# Fitting a nanobody to a bacterial cytidylyltransferase

The starting design was a 119-residue nanobody that sat against a patch of helices and adjoining loops on 2-C-methyl-D-erythritol 4-phosphate cytidylyltransferase from Gammaproteobacteria. All structures and binding outcomes described here were predicted by computer rather than measured.

Target sequence: MALYAVVPAAGVGKRMKADRPKQYLQVNGQSILEHTLTRLLCFPMFEKIMIAVNHDDPFFHNMPVSKDVRILNCDGGKERVDSVLNGLNALVQQGADVSDWVMVHDVARPCISLNDIQRLYDARNEHGAIIGAPVRDTMKRTDAQGNIIETVEREQLWHALTPQLAPLGVLKKAIEFSLQNNLPVTDEASALEHVGLKPIMIAGLASNIKVTHPDDLAMITQFLTNES

Starting nanobody: QVQLQESGGGLVQAGGSLRLSCAASGYTGIPTAGAWYRQAPGKEREFVAAIQDSGGKYYADSVKGRFTISRDNAKNTVYLQMNSLKPEDTAVYYCAALFLRDRDLNFYWGQGTQVTVSS

Co-folded model of the target and the binder:
């Protein structure tokens, strides 16, 4: 059974308030995207890594990492889920079997550890598995005006992170079911849930953060040097 | 071989109610999800509701608050309670079941049952 990666990377990064998408912001002389792909390339079990980039992307093909024999690319879609589906379809067109395994990983998470990737792979099952982190702070629910309604019990609450793992064909069909039925897909696990599957949660390192703001870049620098 | 049989369709006046049933046979497991779809003449088949083995329920916006999906696992049956029916609910209603087997998700359909809502 082969293992593949899909990396949705067609976002424009509007929350970063920059003149380029967040995955192309620089840390230690390389973009976030380059850090993420280089980290994934260090995991030997990935047969291919399919990255979905914006149709008009002016950056990716100029990067040395784009020339790696294990890196493939495809056009992204309108939303993250469409980019993931395009990536899954592109893998099948390249000869991946629907029974093979796939991990979907956010391009904006460059600090994923190889140990967490390995632990996720070892937890592979037909329902899927994802990396997550337990909620540590007290959680509040608010109304539309921002008034606190309640404290939400945090026991068994988790932040859903990536990578997220499933059989390629199962994930593809779960996403297709979700889109055809207008069910929202925020991550791969949510699509699996829509078809009645129960993916398992695997605790990963807190350093696996998503870059959402320029202030995150300083933390990324620290975490990248610890994983070398 | 998985077989799904719908029942409970018929003719009803606007504002009325019907309960559809979908009995499943020919397998030895519980499906991961059951669903209802409908197809009006000249239109594509559309999603109505789904119920997951995990307990989740999902509805199309056009039927929220009027339709309720439920399941009786002992009878291997999925139900659709349709209240406050409107002429636009007129369609052939199909049940579907989803099974996970050998790292593949298999989708099975019933034959359909006609629902006609008169004004």
């Amino acid at each position: 059974m082969a293992l593949y990666a899909v990396v949705p990377a067609a976002g424009v990064g509007k929350r970063m308030k920059a003149d380029r998408p967040k995955q192309y912001l620089q840390v230690n002389g390389q973009s976030i995207l380059e850090h993420t792909l280089t980290r994934l390339l260090c995991f030997p079990m990935f047969e291919k890594i399919m990255i979905a980039v914006n149709h008009d992307d002016p950056f990716f093909h100029n990067m040395p990492v784009s020339k790696d024999v294990r890196i493939l690319n495809c056009d992204g879609g309108k939303e993250r889920v469409d980019s993931v589906l395009n990536g899954l379809n592109a893998l099948v067109q390249q000869g991946a079997d629907v029974s093979d395994w796939v991990m979907v990983h956010d391009v904006a998470r460059p600090c994923i550890s190889l140990n967490d990737i390995q632990r996720l792979y070892d937890a592979r099952n037909e329902h899927g598995a994802i990396i997550g982190a337990p909620v540590r702070d007290t959680m509040k629910r608010t109304d539309a005006q921002g008034n606190i309604i309640e404290t939400v019990e945090r026991e068994q609450l988790w932040h859903a992170l990536t990578p997220q793992l499933a059989p390629l064909g199962v994930l593809k069909k779960a996403i297709e079911f979700s889109l055809q039925n207008n069910l929202p897909v925020t991550d791969e696990a949510s699509a699996l849930e829509h078809v009645g599957l129960k993916p398992i949660m695997i605790a990963g390192l807190a350093s696996n953060i998503k870059v959402t703001h320029p202030d995150d870049l300083a933390m990324i620098t620290q975490f990248l040097t610890n994983e070398s | 071989q998985v077989q799904l049989q719908e029942s409970g369709g018929g003719l009803v006046q606007a504002g009325g109610s019907l309960r559809l049933s979908c009995a499943a046979s020919g397998y030895t497991g519980i499906p991961t999800a059951g669903a209802w779809y409908r197809q009006a003449p000249g239109k594509e088949r559309e999603f109505v509701a789904a119920i997951q083995d995990s307990g989740g329920k999902y509805y199309a916006d056009s039927v929220k608050g009027r339709f309720t999906i439920s399941r009786d696992n002992a009878k291997n049956t999925v139900y659709l309670q349709m209240n406050s029916l409107k002429p636009e609910d007129t369609a052939v209603y199909y049940c579907a079941a989803l099974f996970l087997r050998d790292r593949d998700l298999n989708f099975y359909w019933g034959q359909g049952t006609q629902v006609t809502v008169s004004s």

Residues are numbered sequentially along each chain, without an antibody numbering scheme.

All three binding loops took part. CDR1 lay against target residues Val195 to Leu197, while CDR2 reached the target's Leu183, His194, Gly196 and Lys198. CDR3 covered the target's Phe177, Val195 and Lys173 and extended to its Glu126 and Trp101. From the nanobody's framework, Tyr37 and Phe47 met target Asn181.

Each design was made from the best one so far, called the incumbent, and compared with it.

## 1. Asp53Ser and Ser54Gly

Together, Asp53Ser and Ser54Gly in CDR2 were expected to enhance affinity. Asp53 had only grazed target Lys198, while Ser54 had rested against it. Afterwards, Ser53 lightly touched target Gly196, and Gly54 kept only marginal contact with the lysine.

These thinner contacts did not explain the gain. Glycine may have let the loop turn more comfortably, but neither replacement was tested alone. Both were carried forward in the new incumbent.

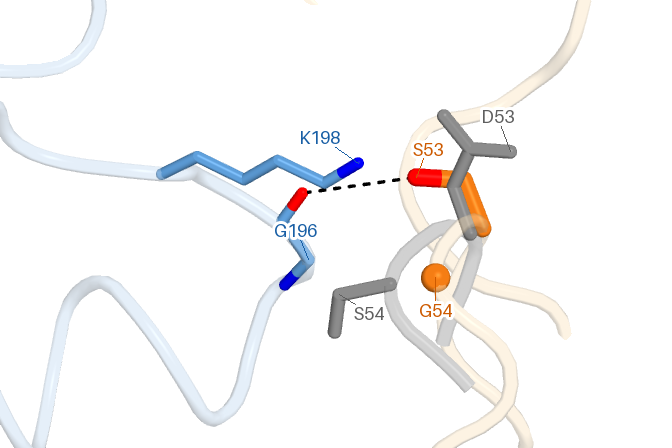
Asp53Ser and Ser54Gly near target Gly196 and Lys198, with old side chains in gray, new ones in orange and target residues in blue. Dashes in these pictures mark polar contacts in a single prediction; a bond that most other predictions lack is treated as absent in the text.

## 2. Asn106Asp

Asn106Asp in CDR3 left predicted affinity essentially unchanged. Neither side chain made lasting contact with the target, which probably explains why the added charge was tolerated. Elsewhere, nanobody Gln52 gained packing against target His194, with no evident benefit. The incumbent stayed.

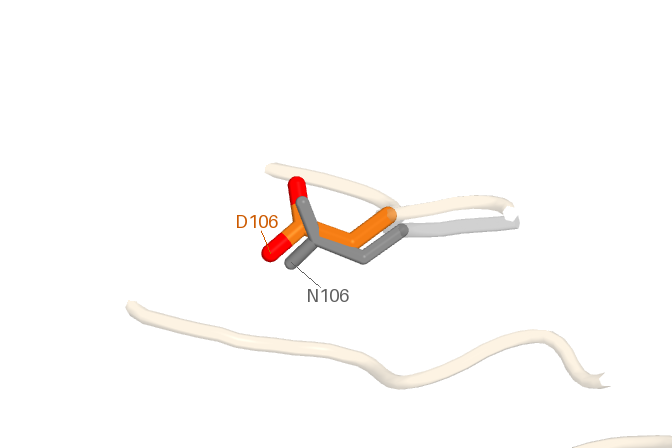
Asn106Asp, with no target residue close enough to be drawn.

## 3. Leu98Phe

The CDR3 replacement Leu98Phe was expected to reduce affinity sharply. Leucine had bridged two hydrophobic residues on the target's helices, Phe177 and Val195, whereas phenylalanine kept only Phe177. Target Leu183 also changed partners on the nanobody, from Tyr58 to Phe47. This suggests that, in this incumbent, making room for the ring shifted the wider interface. Leucine was retained.

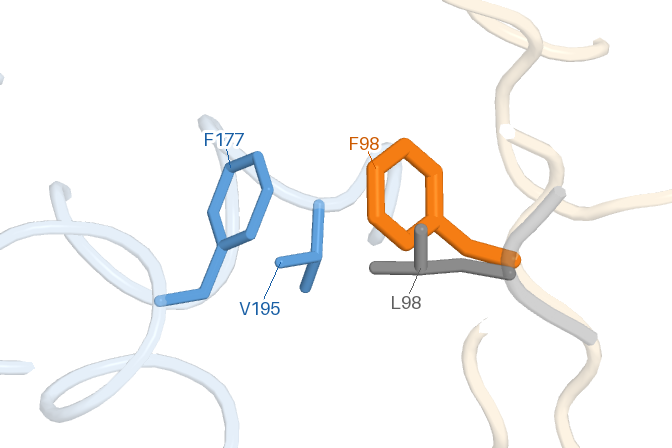
Leu98Phe beside target Phe177 and Val195.

## 4. Ala33Tyr and Asp104Glu

Combining Ala33Tyr in CDR1 with Asp104Glu in CDR3 greatly reduced predicted affinity. The small alanine had fitted against target Val195, but tyrosine lay against target Phe177 instead. Glutamate, despite keeping the negative charge, lost aspartate's salt bridge to target Lys173 and only skimmed the target's Val98 and Val170.

Nanobody Phe47 also lost its contact with target Asn181, as did Tyr58 with target Leu183 and His194. Either replacement could have driven the disruption, and neither was kept.

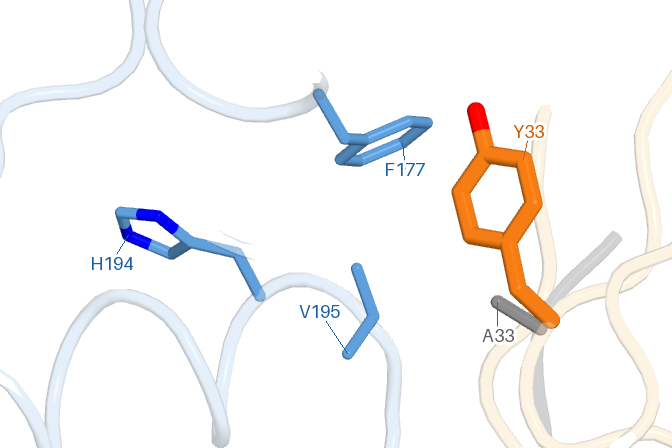
Ala33Tyr with target Phe177, His194 and Val195.

## 5. Asp102Leu

A large reduction in affinity was expected from Asp102Leu in CDR3. Asp102 had formed a hydrogen bond to target Glu126 through its backbone, which leucine could in principle also do. The variant could not be placed reliably on the target, however, so its contacts were unknown. One possibility is that aspartate helped hold the loop in shape. The incumbent stood.

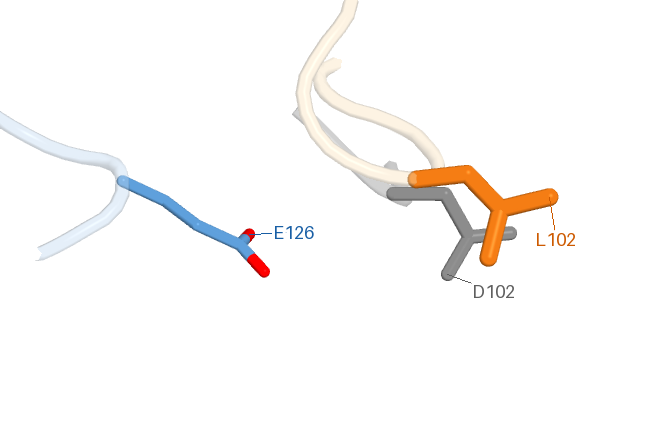
Asp102Leu next to target Glu126.

## 6. Thr32Ser and Leu98Asp

Thr32Ser in CDR1 and Leu98Asp in CDR3 were jointly expected to reduce affinity severely. Thr32 had hydrogen-bonded to the backbone of target Val195 and leaned on the adjacent Gly196 and Leu197, while Leu98 had covered target Phe177 and Val195.

No trustworthy binding arrangement emerged. Serine keeps threonine's hydroxyl but lacks its methyl group, and aspartate would bring a charge to a hydrophobic patch. The latter seems the harsher change, though the effects could not be separated. Both were discarded.

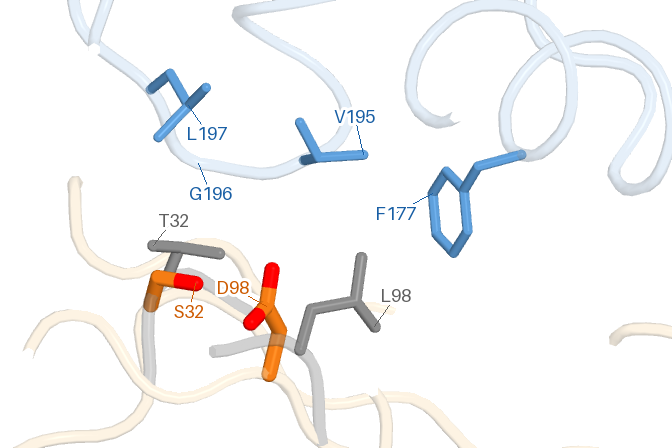
Thr32Ser and Leu98Asp laid onto the earlier design's pose, with target Phe177, Val195, Gly196 and Leu197.

## 7. Tyr58Ser and Arg103His

Predicted affinity fell steeply with Tyr58Ser in CDR2 and Arg103His in CDR3. The tyrosine ring had rested on target Leu183 and His194, whereas serine scarcely reached Leu183. Histidine preserved arginine's packing against the target's Met1, Ser99, Trp101, Glu126 and Pro167, along with the hydrogen bond from its own backbone to Glu126. It lost the hydrogen bond to the backbone of Ser99.

Elsewhere, nanobody Leu100 came away from target Leu197, and nanobody Gln52 picked up target His194. Losses at both replaced positions may have contributed, and the incumbent remained.

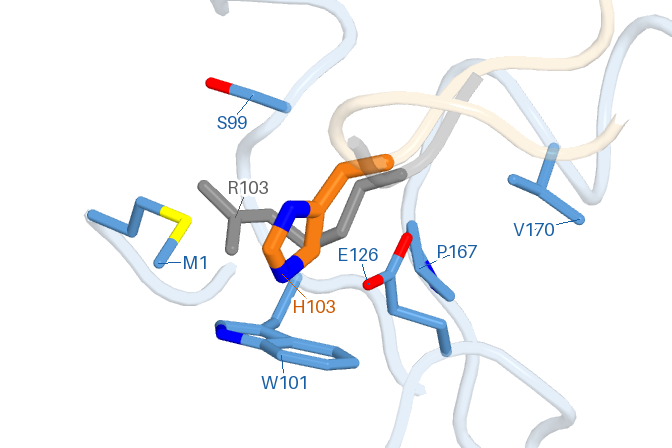
Arg103His among target Met1, Ser99, Trp101, Glu126, Pro167 and Val170.

## 8. Tyr58Trp

Tyr58Trp was expected to reduce affinity. Tryptophan met the same target residues as tyrosine, Leu183 in a loop and His194 in a helix, so the contacts offered no clear explanation. The larger ring may simply have fitted that surface less well. Tyrosine stayed.

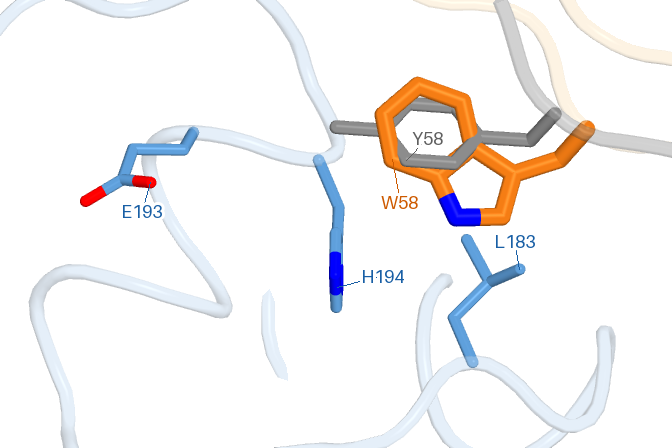
Tyr58Trp near target Leu183, Glu193 and His194.

## 9. Gln52Tyr and Asp104Ser

The design carrying Gln52Tyr in CDR2 and Asp104Ser in CDR3 was expected to have far lower affinity. In the incumbent, Gln52 lay against target Gly196 and Asp104 paired with target Lys173. The variant's position on the target was too uncertain to read contacts from. Serine cannot form a salt bridge, and tyrosine may have crowded the target's backbone, but the blame could not be assigned. Neither was carried forward.

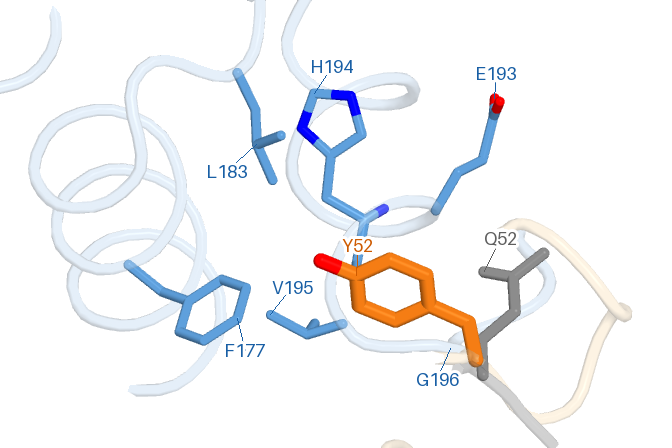
Gln52Tyr with target Phe177, Leu183 and Glu193 through Gly196.

## 10. Arg103Ile

On its own, Arg103Ile reduced predicted affinity. Isoleucine still touched the target's Met1, Glu126 and Pro167, and its backbone still bonded to Glu126. Gone were the packing against target Ser99 and Trp101 and the hydrogen bond to the Ser99 backbone.

Histidine had lost that same bond, which suggests that the site favored arginine's combination of a long stem and a hydrogen-donating tip. Arginine was kept.

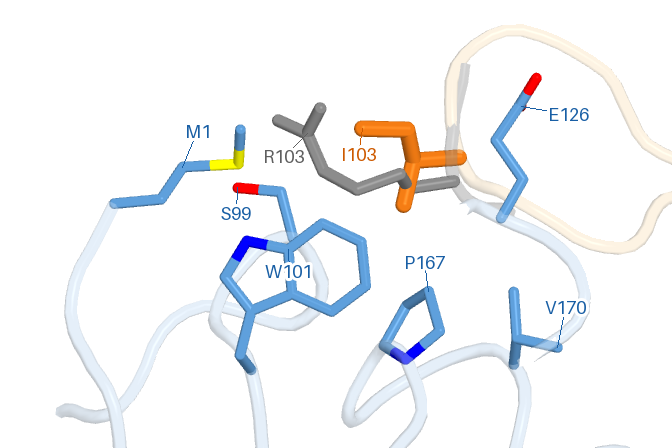
Arg103Ile among target Met1, Ser99, Trp101, Glu126, Pro167 and Val170.

## 11. Leu98Ala

Leu98Ala was expected to reduce affinity greatly. Where leucine had spanned target Phe177 and Val195, alanine made no consistent contact. A nonpolar side chain was apparently not enough here unless it was also long enough to reach the helices. The incumbent was unchanged.

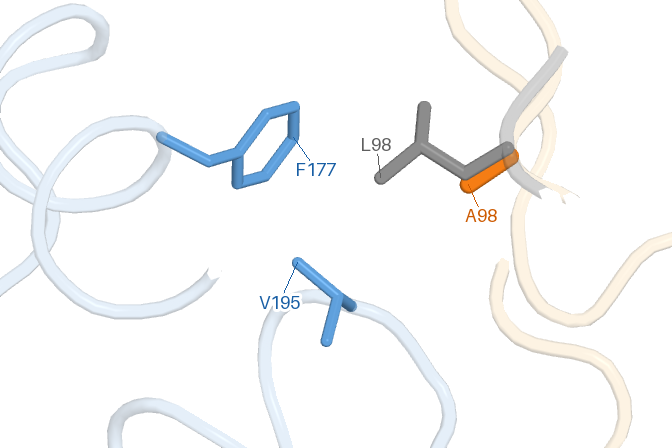
Leu98Ala with target Phe177 and Val195.

## 12. Leu105Trp

With Leu105Trp in CDR3, expected affinity dropped far below the incumbent's. Leucine had nestled among the target's helical residues Val170, Lys173 and Val195, with its backbone hydrogen-bonded to Lys173. No dependable complex was predicted with tryptophan. Its rigid double ring was plausibly too big for that space, and leucine stayed.

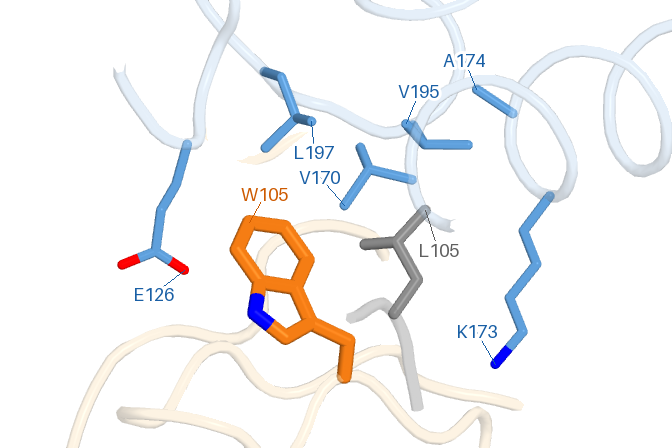
Leu105Trp laid onto the earlier design's pose, with target residues including Val170, Lys173, Ala174 and Val195.

## 13. Asp102Ser

A reduction in affinity was predicted for Asp102Ser. The hydrogen bond from this residue's backbone to target Glu126 gave way to a faint touch. That a side-chain replacement undid a backbone bond fits the idea that aspartate helped position CDR3, with small, polar serine a less disruptive substitute than leucine. Aspartate was retained.

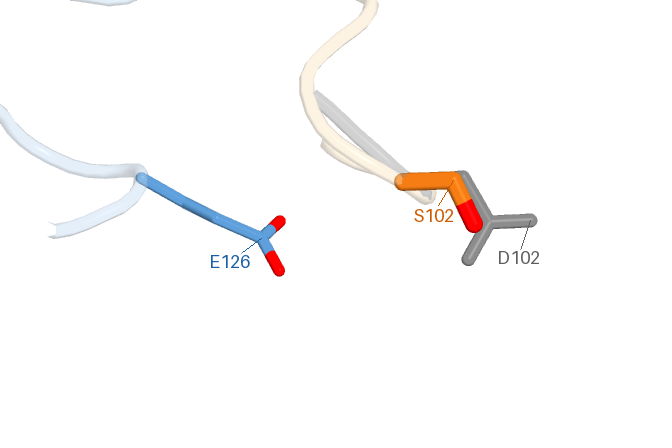
Asp102Ser next to target Glu126.

## 14. Gln52Thr

Gln52Thr in CDR2 was expected to enhance affinity. Threonine rested against target Gly196 just as glutamine had, so its own contacts did not account for the gain.

In this design, however, neighboring Ser53 formed a hydrogen bond to the backbone of target Gly196, which it had only brushed before. The shorter, branched threonine may have helped CDR2 settle against the target's loop. This design became the incumbent.

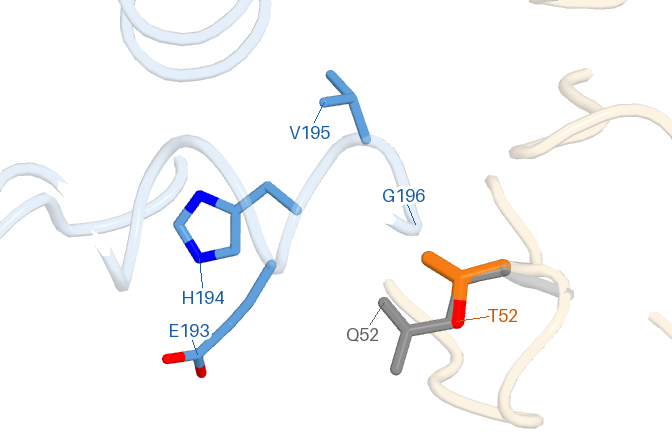
Gln52Thr beside target Glu193, His194, Val195 and Gly196.

## 15. Gly29Phe

Gly29Phe in CDR1 brought a large reduction in predicted affinity. Neither residue engaged the target steadily, leaving no direct explanation at the interface. Glycine allows backbone angles that are difficult for other residues, so phenylalanine might have distorted the loop. The replacement was dropped.

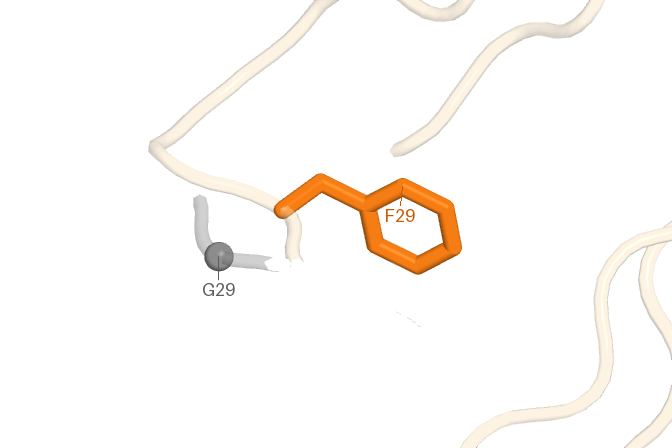
Gly29Phe, with no target residue near enough to be shown.

## 16. Leu98Phe

Made in the incumbent carrying Thr52, Leu98Phe was expected to leave affinity about the same. This time phenylalanine reached both target Phe177 and Val195, as leucine did.

In design 3, the same replacement had lost Val195 and fared much worse. The two backgrounds differed only at nanobody position 52, so threonine there seems to have allowed a fit that accommodated the ring. With no gain predicted, leucine stayed.

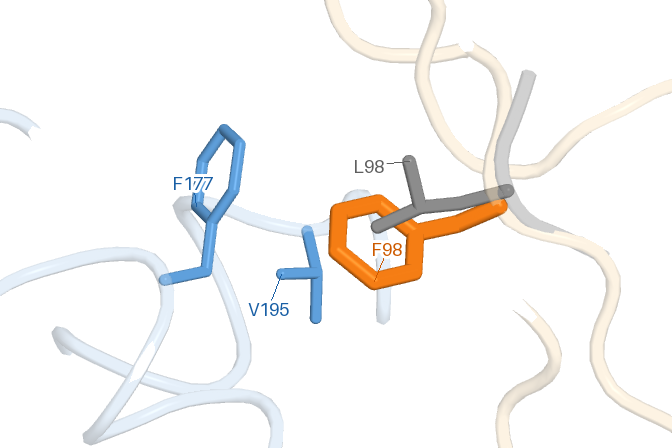
Leu98Phe with target Phe177 and Val195.

## The best design and what the target favors

Design 14 was the best overall. It carried Gln52Thr, Asp53Ser and Ser54Gly, all in CDR2, and was expected to have much higher affinity than the starting nanobody. Its interface was predicted with confidence.

Final nanobody: QVQLQESGGGLVQAGGSLRLSCAASGYTGIPTAGAWYRQAPGKEREFVAAITSGGGKYYADSVKGRFTISRDNAKNTVYLQMNSLKPEDTAVYYCAALFLRDRDLNFYWGQGTQVTVSS

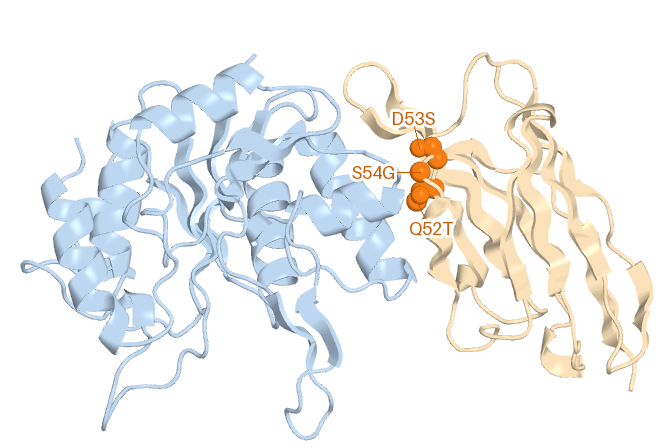
The whole final complex, with the target in pale blue, the nanobody in pale orange and the side chains that differ from the start as orange spheres.

The predictions favored medium-sized hydrophobic side chains against the target's helices: nanobody Leu98 on Phe177 and Val195, and nanobody Leu105 among Val170, Lys173 and Val195. Phenylalanine was acceptable at position 98 alongside Thr52, but not Gln52. Around this core, they favored a long arginine at nanobody position 103, aspartate at 102 and a tyrosine ring at 58, with compact residues at 52 to 54 beside target Gly196.

The best design also kept the salt bridge from Asp104 to target Lys173, and Thr32 and Ala33 against target Val195, though these three nanobody positions were only changed in paired replacements. Its Tyr37, Phe47, Leu100 and Phe107 made contacts but were never varied.

The predictions argued against shrinking nanobody position 98, and probably against charging it. They also disfavored tryptophan at 58 or 105 and large hydrophobic residues in place of Gly29 or Asp102, where loop shape may matter more than direct contact.